User: A phenylalanine on a helix sits amid the site on this target, a bacterial MoaD/ThiS family protein, and the binder is a nanobody.

Target: MLTVRLTPHLKRFFPVPDEVQVDATTLPEMVQRLDDLWPGLGFYVVDERGALRENVAIWVDGTRLLDRSRFGEPVRDGAVVHVMQALSGG

Starting nanobody: QVQLQESGGGLVQAGGSLRLSCAASGTTVSTYVVGWYRQAPGKERELVAGIFPNGPGDYADSVKGRFTISRDNAKNTVYLQMNSLKPEDTAVYYCAVFRRRSGYGFSYNVYWGQGTQVTVSS

Computed backbone of the complex, before any changes:
Amino acid sequence: MLTVRLTPHLKRFFPVPDEVQVDATTLPEMVQRLDDLWPGLGFYVVDERGALRENVAIWVDGTRLLDRSRFGEPVRDGAVVHVMQALSGG
Amino acid sequence: QVQLQESGGGLVQAGGSLRLSCAASGTTVSTYVVGWYRQAPGKERELVAGIFPNGPGDYADSVKGRFTISRDNAKNTVYLQMNSLKPEDTAVYYCAVFRRRSGYGFSYNVYWGQGTQVTVSS
């Protein structure tokens, strides 16, 4: 079970809460669960190949995911995940 | 079989308008994300606009305010209205349907059209 905090920017397109509990063990599975709840949201996070979009940053328990090739690795149960858009005009 | 057919491209003077169409068969455009991409010579294909199943469209900064993506579910067709066209909009425009792939994780089967040429002269 992950605690997911989504950028307020997504509220322009989806009726998302500030925080949601997600039953997932990896970040791609987390994205699948979010897309199940809000169809289309997964497109905001991953690109056409299923890779994390360059303008999206993810923090797991306060540590930024710097090596994007590790996007598919397991995350601990109870982790807090922040999904944020990279800073660039807005 | 999913098939996408773009139409509506052509030659237009700067400041002009075009409306691109993406007619789909073998799938429905109402349940998936549909995107418009473009590729100029020597450049990588880039996302121009996308429309979500239940939401409005979103746009690249370079076209925001000039382009509008829309969907007609009865005709199973997605449109890109392009206004105030500039020479830098010259490219082949492709539509794409993003269908979720089954299995663990999150990924897409992406279906592309053949493309339609848009040329904007000064």
């Amino acid at each position: 079970m992950l605690t997911v905090r989504l950028t307020p920017h997504l509220k322009r397109f989806f009726p998302v809460p500030d925080e949601v509990q997600v039953d997932a063990t990896t970040l791609p599975e987390m994205v699948q669960r979010l897309d199940d709840l809000w169809p289309g949201l997964g497109f905001y996070v991953v690109d056409e190949r299923g890779a994390l979009r360059e303008n999206v940053a993810i923090w797991v328990d306060g540590t930024r995911l710097l090596d994007r090739s590790r996007f598919g690795e397991p995350v601990r149960d109870g982790a807090v995940v922040h999904v944020m858009q990279a800073l660039s005009g807005g | 079989q999913v098939q996408l057919q773009e139409s509506g491209g052509g030659l237009v003077q700067a400041g002009g308008s075009l409306r691109l169409s993406c007619a789909a068969s073998g799938t429905t455009v109402s349940t998936y994300v549909v995107g418009w991409y473009r590729q100029a010579p020597g450049k990588e294909r880039e996302l121009v606009a996308g429309i979500f199943p239940n939401g409005p469209g979103d746009y690249a900064d370079s076209v925001k305010g000039r382009f509008t993506i829309s969907r007609d579910n009865a005709k199973n067709t997605v449109y890109l209205q392009m206004n105030s066209l500039k020479p830098e909009d010259t490219a082949v425009y492709y539509c794409a349907v993003f269908r979720r792939r089954s299995g663990y994780g999150f990924s897409y089967n992406v279906y592309w059209g053949q493309g339609t040429q848009v040329t904007v002269s000064s």

How does the nanobody meet that ring?

Advisor: With residues numbered sequentially along each chain, the ring is the target's Phe43, and the binder's Val33, Leu47, Phe52, Phe98 and Tyr108 surround it. CDR2 also covers the target's Phe13 and Phe14, while CDR3 reaches Asp35, Asp36 and Glu48. All structures and binding outcomes here are computed, not measured. Each design is compared with the baseline, the best one so far.

User: Is the binder mutation Phe52→Trp expected to enhance or reduce affinity?

Advisor: It is expected to reduce it. Phe52, in CDR2, nestles against the target's Phe13, Phe14, Gly40 and Phe43. Tryptophan may be too bulky for that space, though the variant has no reliable pose to confirm this.

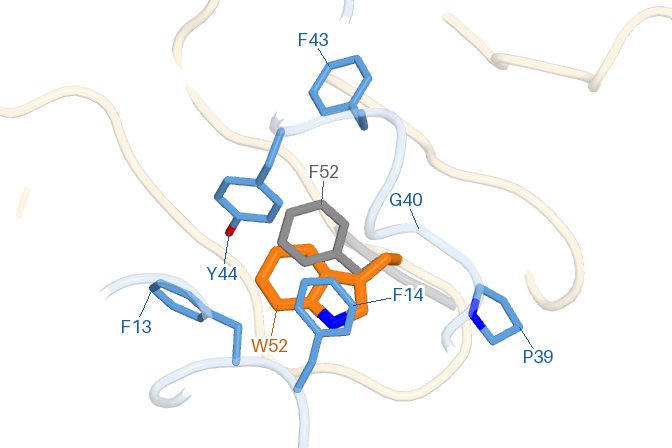
Phe52→Trp near the target's Phe13, Phe14 and Phe43, with the old side chain gray, the new one orange and target residues blue. Here and below, any dashes link polar atoms that lie close in one sampled model; only those that persist from model to model count as bonds in the text.

User: Does the Phe106→Lys variant lose affinity?

Advisor: Yes, a large loss is predicted. This CDR3 ring lies against the target's Val31, Gln32, Asp35, Gly42 and Val46. Lysine yields no trustworthy pose, and probably puts a charge where nonpolar packing is needed, despite the nearby aspartate.

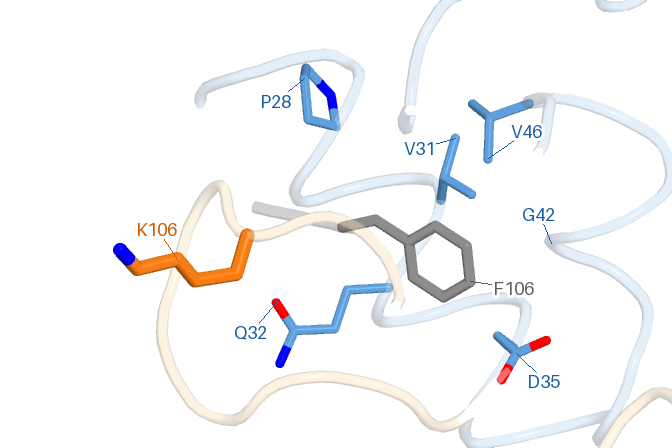
Phe106→Lys laid onto the earlier design's pose, beside the target's Val31, Asp35 and Val46.

User: Does Phe52→Met improve or worsen binding?

Advisor: Neither; it looks neutral in the prediction. Methionine keeps the target's Phe14, Gly40 and Phe43, and trades Phe13 for Tyr44. A flexible hydrophobic chain can apparently stand in for the ring, but the baseline keeps phenylalanine.

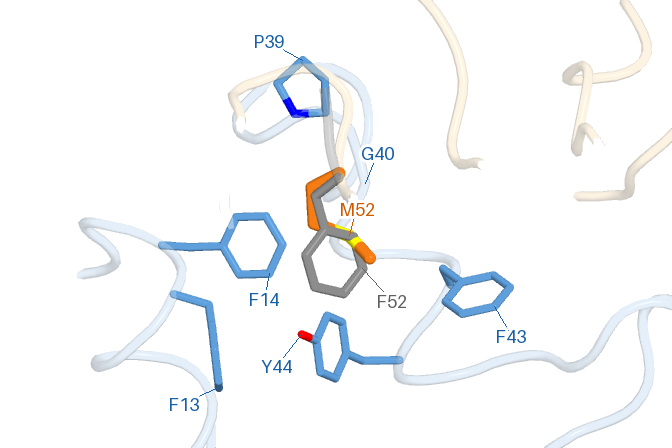
Phe52→Met among the target's Phe13, Phe14, Phe43 and Tyr44.

User: Could Asp58→Gly boost binding?

Advisor: No, it is predicted to reduce binding. Asp58, in CDR2, rests on the target's Phe13. Glycine removes that side chain and may loosen the backbone, but its placement is too uncertain to tell which matters.

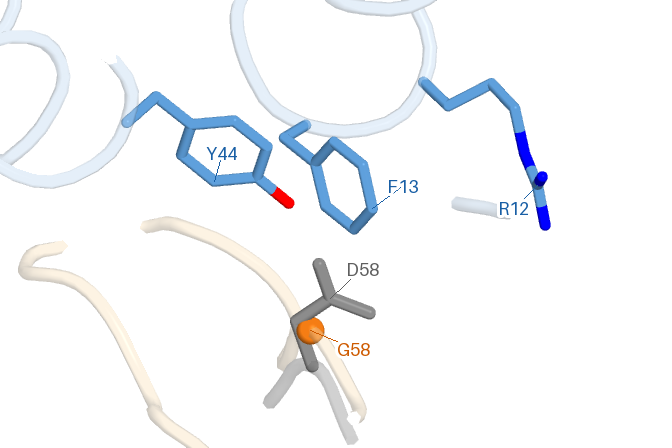
Asp58→Gly near the target's Arg12, Phe13 and Tyr44.

User: Does Asp58→Met weaken or strengthen the association?

Advisor: It strengthens the modelled association, and this design becomes the baseline. Where aspartate met the target's Phe13, methionine reaches Phe43. The binder's Tyr37 also gains packing and a hydrogen bond with Glu48, and its Asn54 bonds to the Phe13 backbone. Since glycine also removes the charge yet fares worse, the benefit probably comes from offering nonpolar bulk to an aromatic patch.

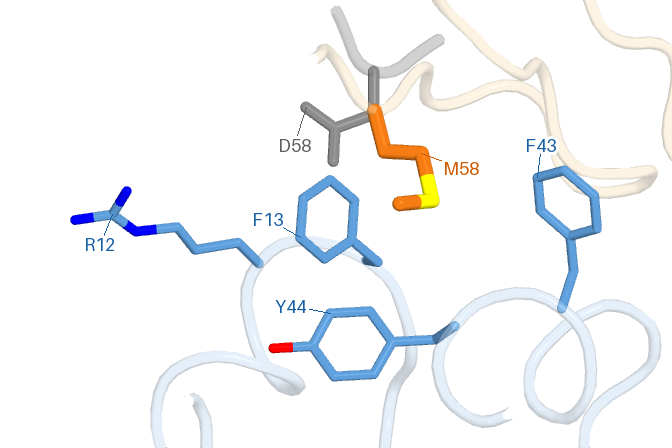
Asp58→Met beside the target's Phe13, Phe43 and Tyr44.

User: Does Phe106→Leu hurt binding?

Advisor: Yes, it is predicted to hurt. In this baseline Phe106 also touches the target's Pro28, which leucine misses while keeping the other contacts. Elsewhere, the binder gains hydrogen bonds to Gln32 and Thr26, but its Tyr37 leaves Glu48 and its Leu47 leaves Phe43. The smaller side chain seems to fill the spot less well.

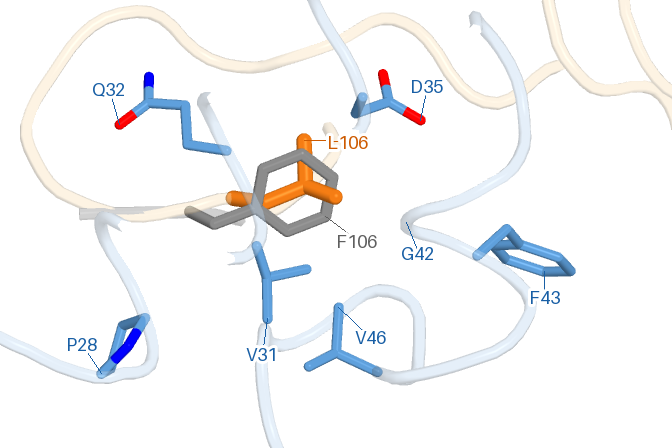
Phe106→Leu near the target's Pro28, Val31 and Val46.

User: Is Arg100→Gln expected to raise or lower affinity?

Advisor: It is expected to lower it sharply. Arg100, in CDR3, forms salt bridges with the target's Asp35 and Asp36. Glutamine can hydrogen-bond but has no charge to offer them, which may be why no dependable pose emerges.

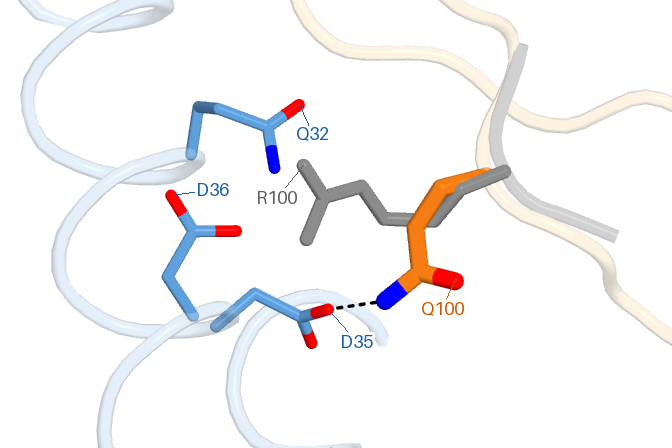
Arg100→Gln near the target's Gln32, Asp35 and Asp36.

User: Does the Arg100→Ser variant lose affinity?

Advisor: Yes, the predicted loss is large, and the pose is again uncertain. Serine has neither the reach nor the charge to bridge the target's two aspartates. Together with glutamine, it suggests that polarity alone is not enough.

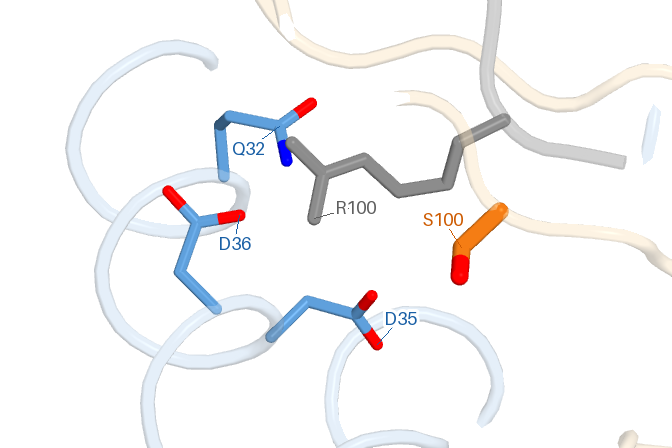
Arg100→Ser near the target's Asp35 and Asp36.

User: Can you tell me whether Gly57→Lys improves or worsens binding?

Advisor: It worsens predicted binding. Glycine and lysine alike only graze the target's Phe13, while the binder's Phe52 loses its contact with that ring. A side chain here may disturb CDR2 without adding useful contact.

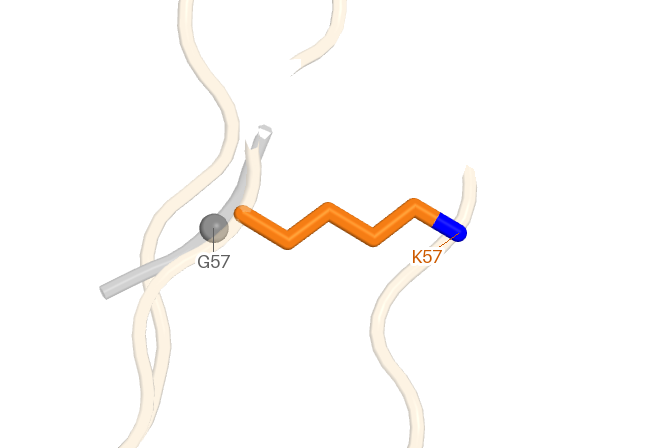
Gly57→Lys, with no target residue close enough to be drawn.

User: Could Phe106→His boost binding?

Advisor: No, computed binding drops steeply, with no convincing pose. Histidine keeps a flat ring, but a smaller, more polar one, which probably suits the target's Pro28, Val31 and Val46 poorly.

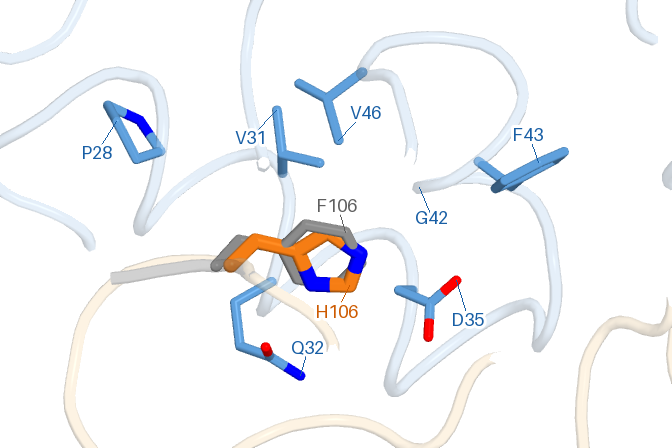
Phe106→His near the target's Pro28, Val31 and Val46.

User: Does Phe98→Tyr weaken or strengthen the association?

Advisor: It greatly weakens the predicted association. Phe98, in CDR3, sits against the target's Phe43 and Glu48. Tyrosine adds only a hydroxyl, so space at the ring's tip may be tight, though the variant cannot be placed well enough to show a clash.

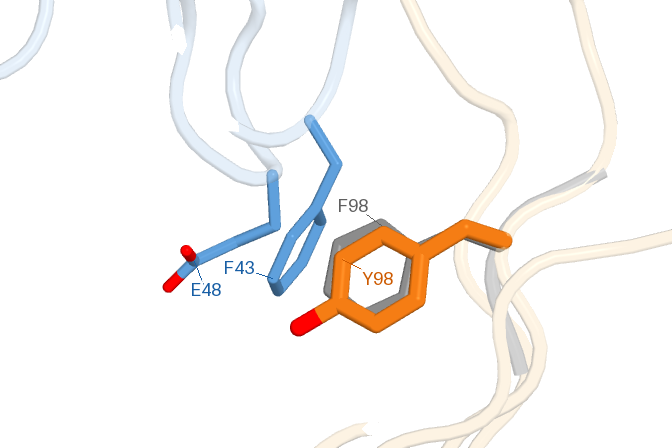
Phe98→Tyr beside the target's Phe43 and Glu48.

User: Does Phe106→Asn hurt binding?

Advisor: Yes, it is expected to hurt badly. The model finds no settled pose, and a short polar amide is unlikely to replace the ring's broad contact with the target, from Pro28 to Val46.

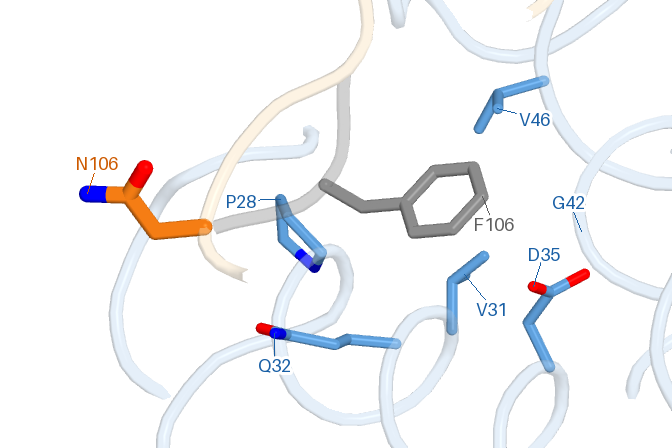
Phe106→Asn laid onto the earlier design's pose, near the target's Pro28, Val31 and Val46.

User: Is Phe106→Met expected to enhance or reduce affinity?

Advisor: It is expected to reduce it. Like leucine, methionine keeps the ring's target contacts except Pro28. The backbone of the binder's Gly103 gains a hydrogen bond to Gln32, but its Tyr37 stops packing on Glu48 and its Phe52 leaves Phe13. Hydrophobic replacements cost less than polar ones, so both nonpolar character and ring shape seem to count.

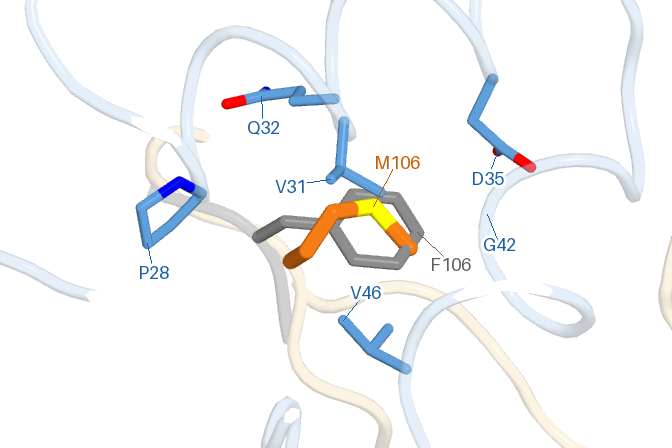
Phe106→Met near the target's Pro28, Val31 and Val46.

User: Does the Tyr104→Trp variant lose affinity?

Advisor: No, predicted affinity is preserved. Either ring at this CDR3 position only brushes the target's Gln32, so the extra bulk apparently has little to engage. Tyrosine stays in the baseline.

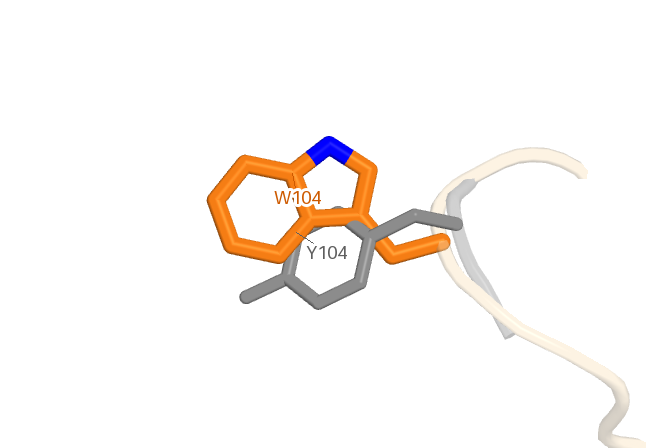
Tyr104→Trp, with no target residue near enough to be drawn.

User: Does Gly57→Ile improve or worsen binding?

Advisor: It makes predicted binding much worse and leaves the pose in doubt. Glycine hardly meets the target's Phe13, so lost contact is an unlikely explanation. As with lysine, CDR2 may need glycine's backbone freedom, which branched isoleucine would restrict even more.

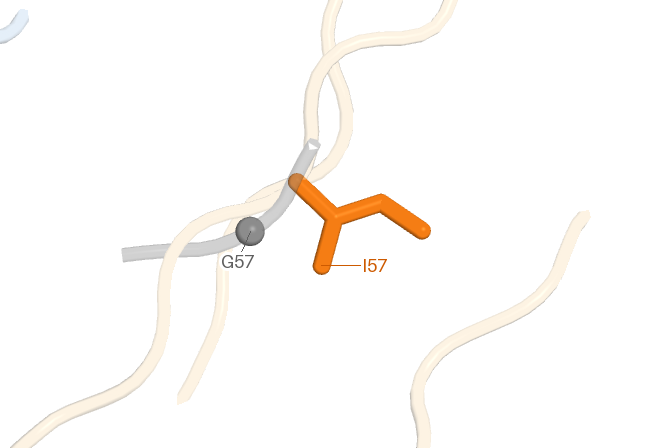
Gly57→Ile, with no target residue in range to be drawn.

User: Could Phe98→Glu boost binding?

Advisor: No, a large drop is predicted, without a credible pose. Glutamate removes the ring that meets the target's Phe43 and probably brings a negative charge near Glu48, where the two would repel.

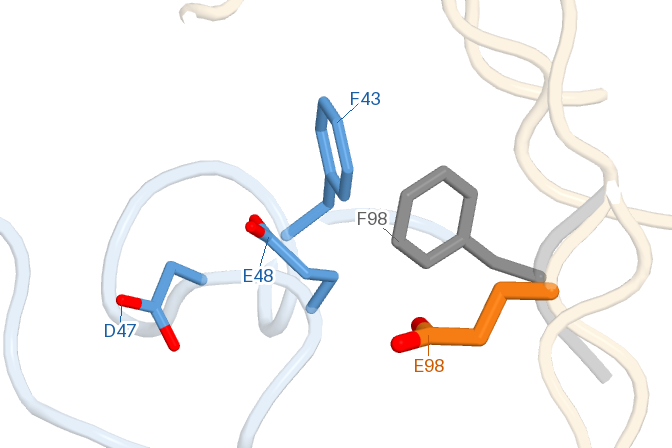
Phe98→Glu laid onto the earlier design's pose, near the target's Phe43, Asp47 and Glu48.

User: Does Pro56→Ala weaken or strengthen the association?

Advisor: It greatly strengthens the modelled association, so Ala56 joins Met58 in the baseline. Both proline and alanine at this CDR2 position touch the target's Phe13. The binder's Val33 picks up Gly40, its Asn54 loses Phe14, and its Lys64 comes near the like-charged Arg12. These shifts do not explain so large a gain; perhaps the loop settles better without proline's constraint.

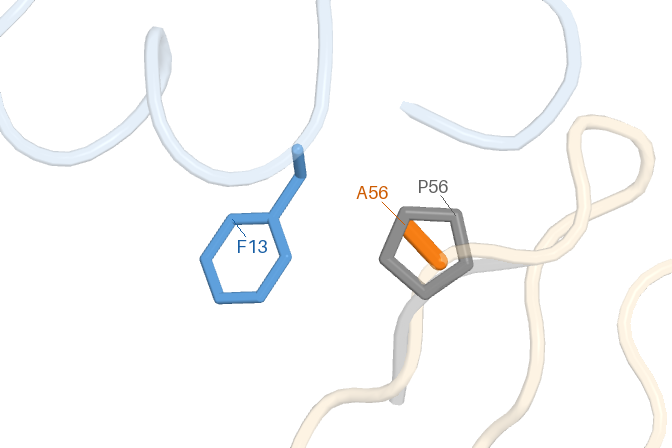
Pro56→Ala beside the target's Phe13.

User: Does Phe98→His hurt binding?

Advisor: No, it is predicted to help, and His98 enters the baseline. Histidine keeps both target contacts, Phe43 and Glu48. The binder's Tyr37 loses its hydrogen bond to Glu48, while its Lys64 moves away from Arg12. A compact polar ring may suit a spot between an aromatic and an acid, avoiding tyrosine's length and glutamate's charge, though no new bond shows this.

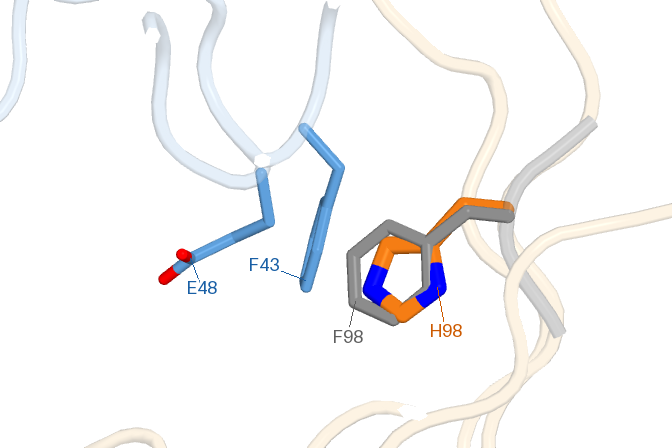
Phe98→His beside the target's Phe43 and Glu48.

User: Is Phe52→Asn expected to raise or lower affinity?

Advisor: It is expected to lower it greatly. Asparagine keeps the target's Phe14 and hydrogen-bonds to Tyr44, but gives up Phe13, Gly40 and Phe43, and the binder's Val33 loses Gly40 too. The new bond evidently cannot repay the lost packing. With methionine tolerated and tryptophan worse, this position seems to want a hydrophobic side chain of about phenylalanine's size.

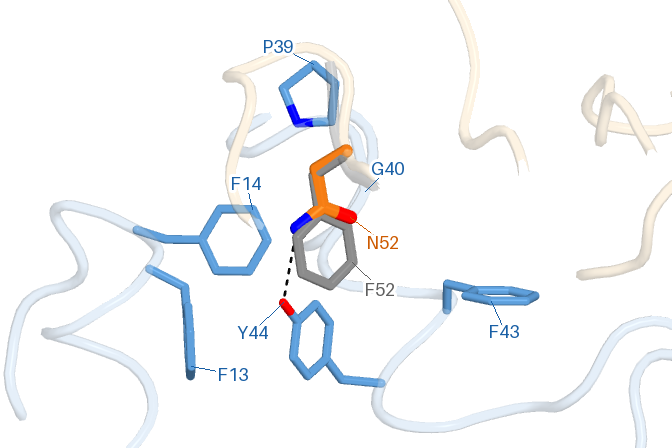
Phe52→Asn among the target's Phe13, Phe14, Phe43 and Tyr44.

User: Which design is best overall?

Advisor: The one combining Pro56→Ala, Asp58→Met and Phe98→His. Its predicted binding is far better than the starting design's, and its interface is modelled with confidence.

Final nanobody: QVQLQESGGGLVQAGGSLRLSCAASGTTVSTYVVGWYRQAPGKERELVAGIFPNGAGMYADSVKGRFTISRDNAKNTVYLQMNSLKPEDTAVYYCAVHRRRSGYGFSYNVYWGQGTQVTVSS

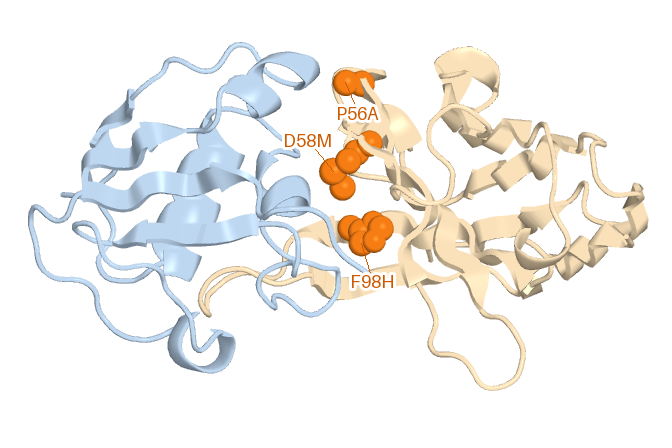
The whole final complex, with the target pale blue, the binder pale orange and the side chains that differ from the start as orange spheres.

User: What does this target want from a binder?

Advisor: The predictions favor nonpolar cover for the target's Phe13, Phe14, Phe43 and Tyr44. On the binder, that means phenylalanine or methionine at 52 and methionine at 58, which touches Phe13, Phe43 and Tyr44 in the final complex. Between them, CDR2 does best with alanine at 56 and glycine at 57.

In CDR3, they favor Phe106 against the target's Pro28, Val31 and Val46, positively charged Arg100 for Asp35 and Asp36, and a compact ring at 98, preferably histidine, against Phe43 and Glu48. The binder's Tyr108 also packs on Phe43 and bonds to its backbone, although no mutation tests it.

The changes they disfavor are polar or charged side chains at 106, neutral replacements for Arg100, tyrosine or glutamate at 98, tryptophan or asparagine at 52, large side chains at 57 and glycine at 58.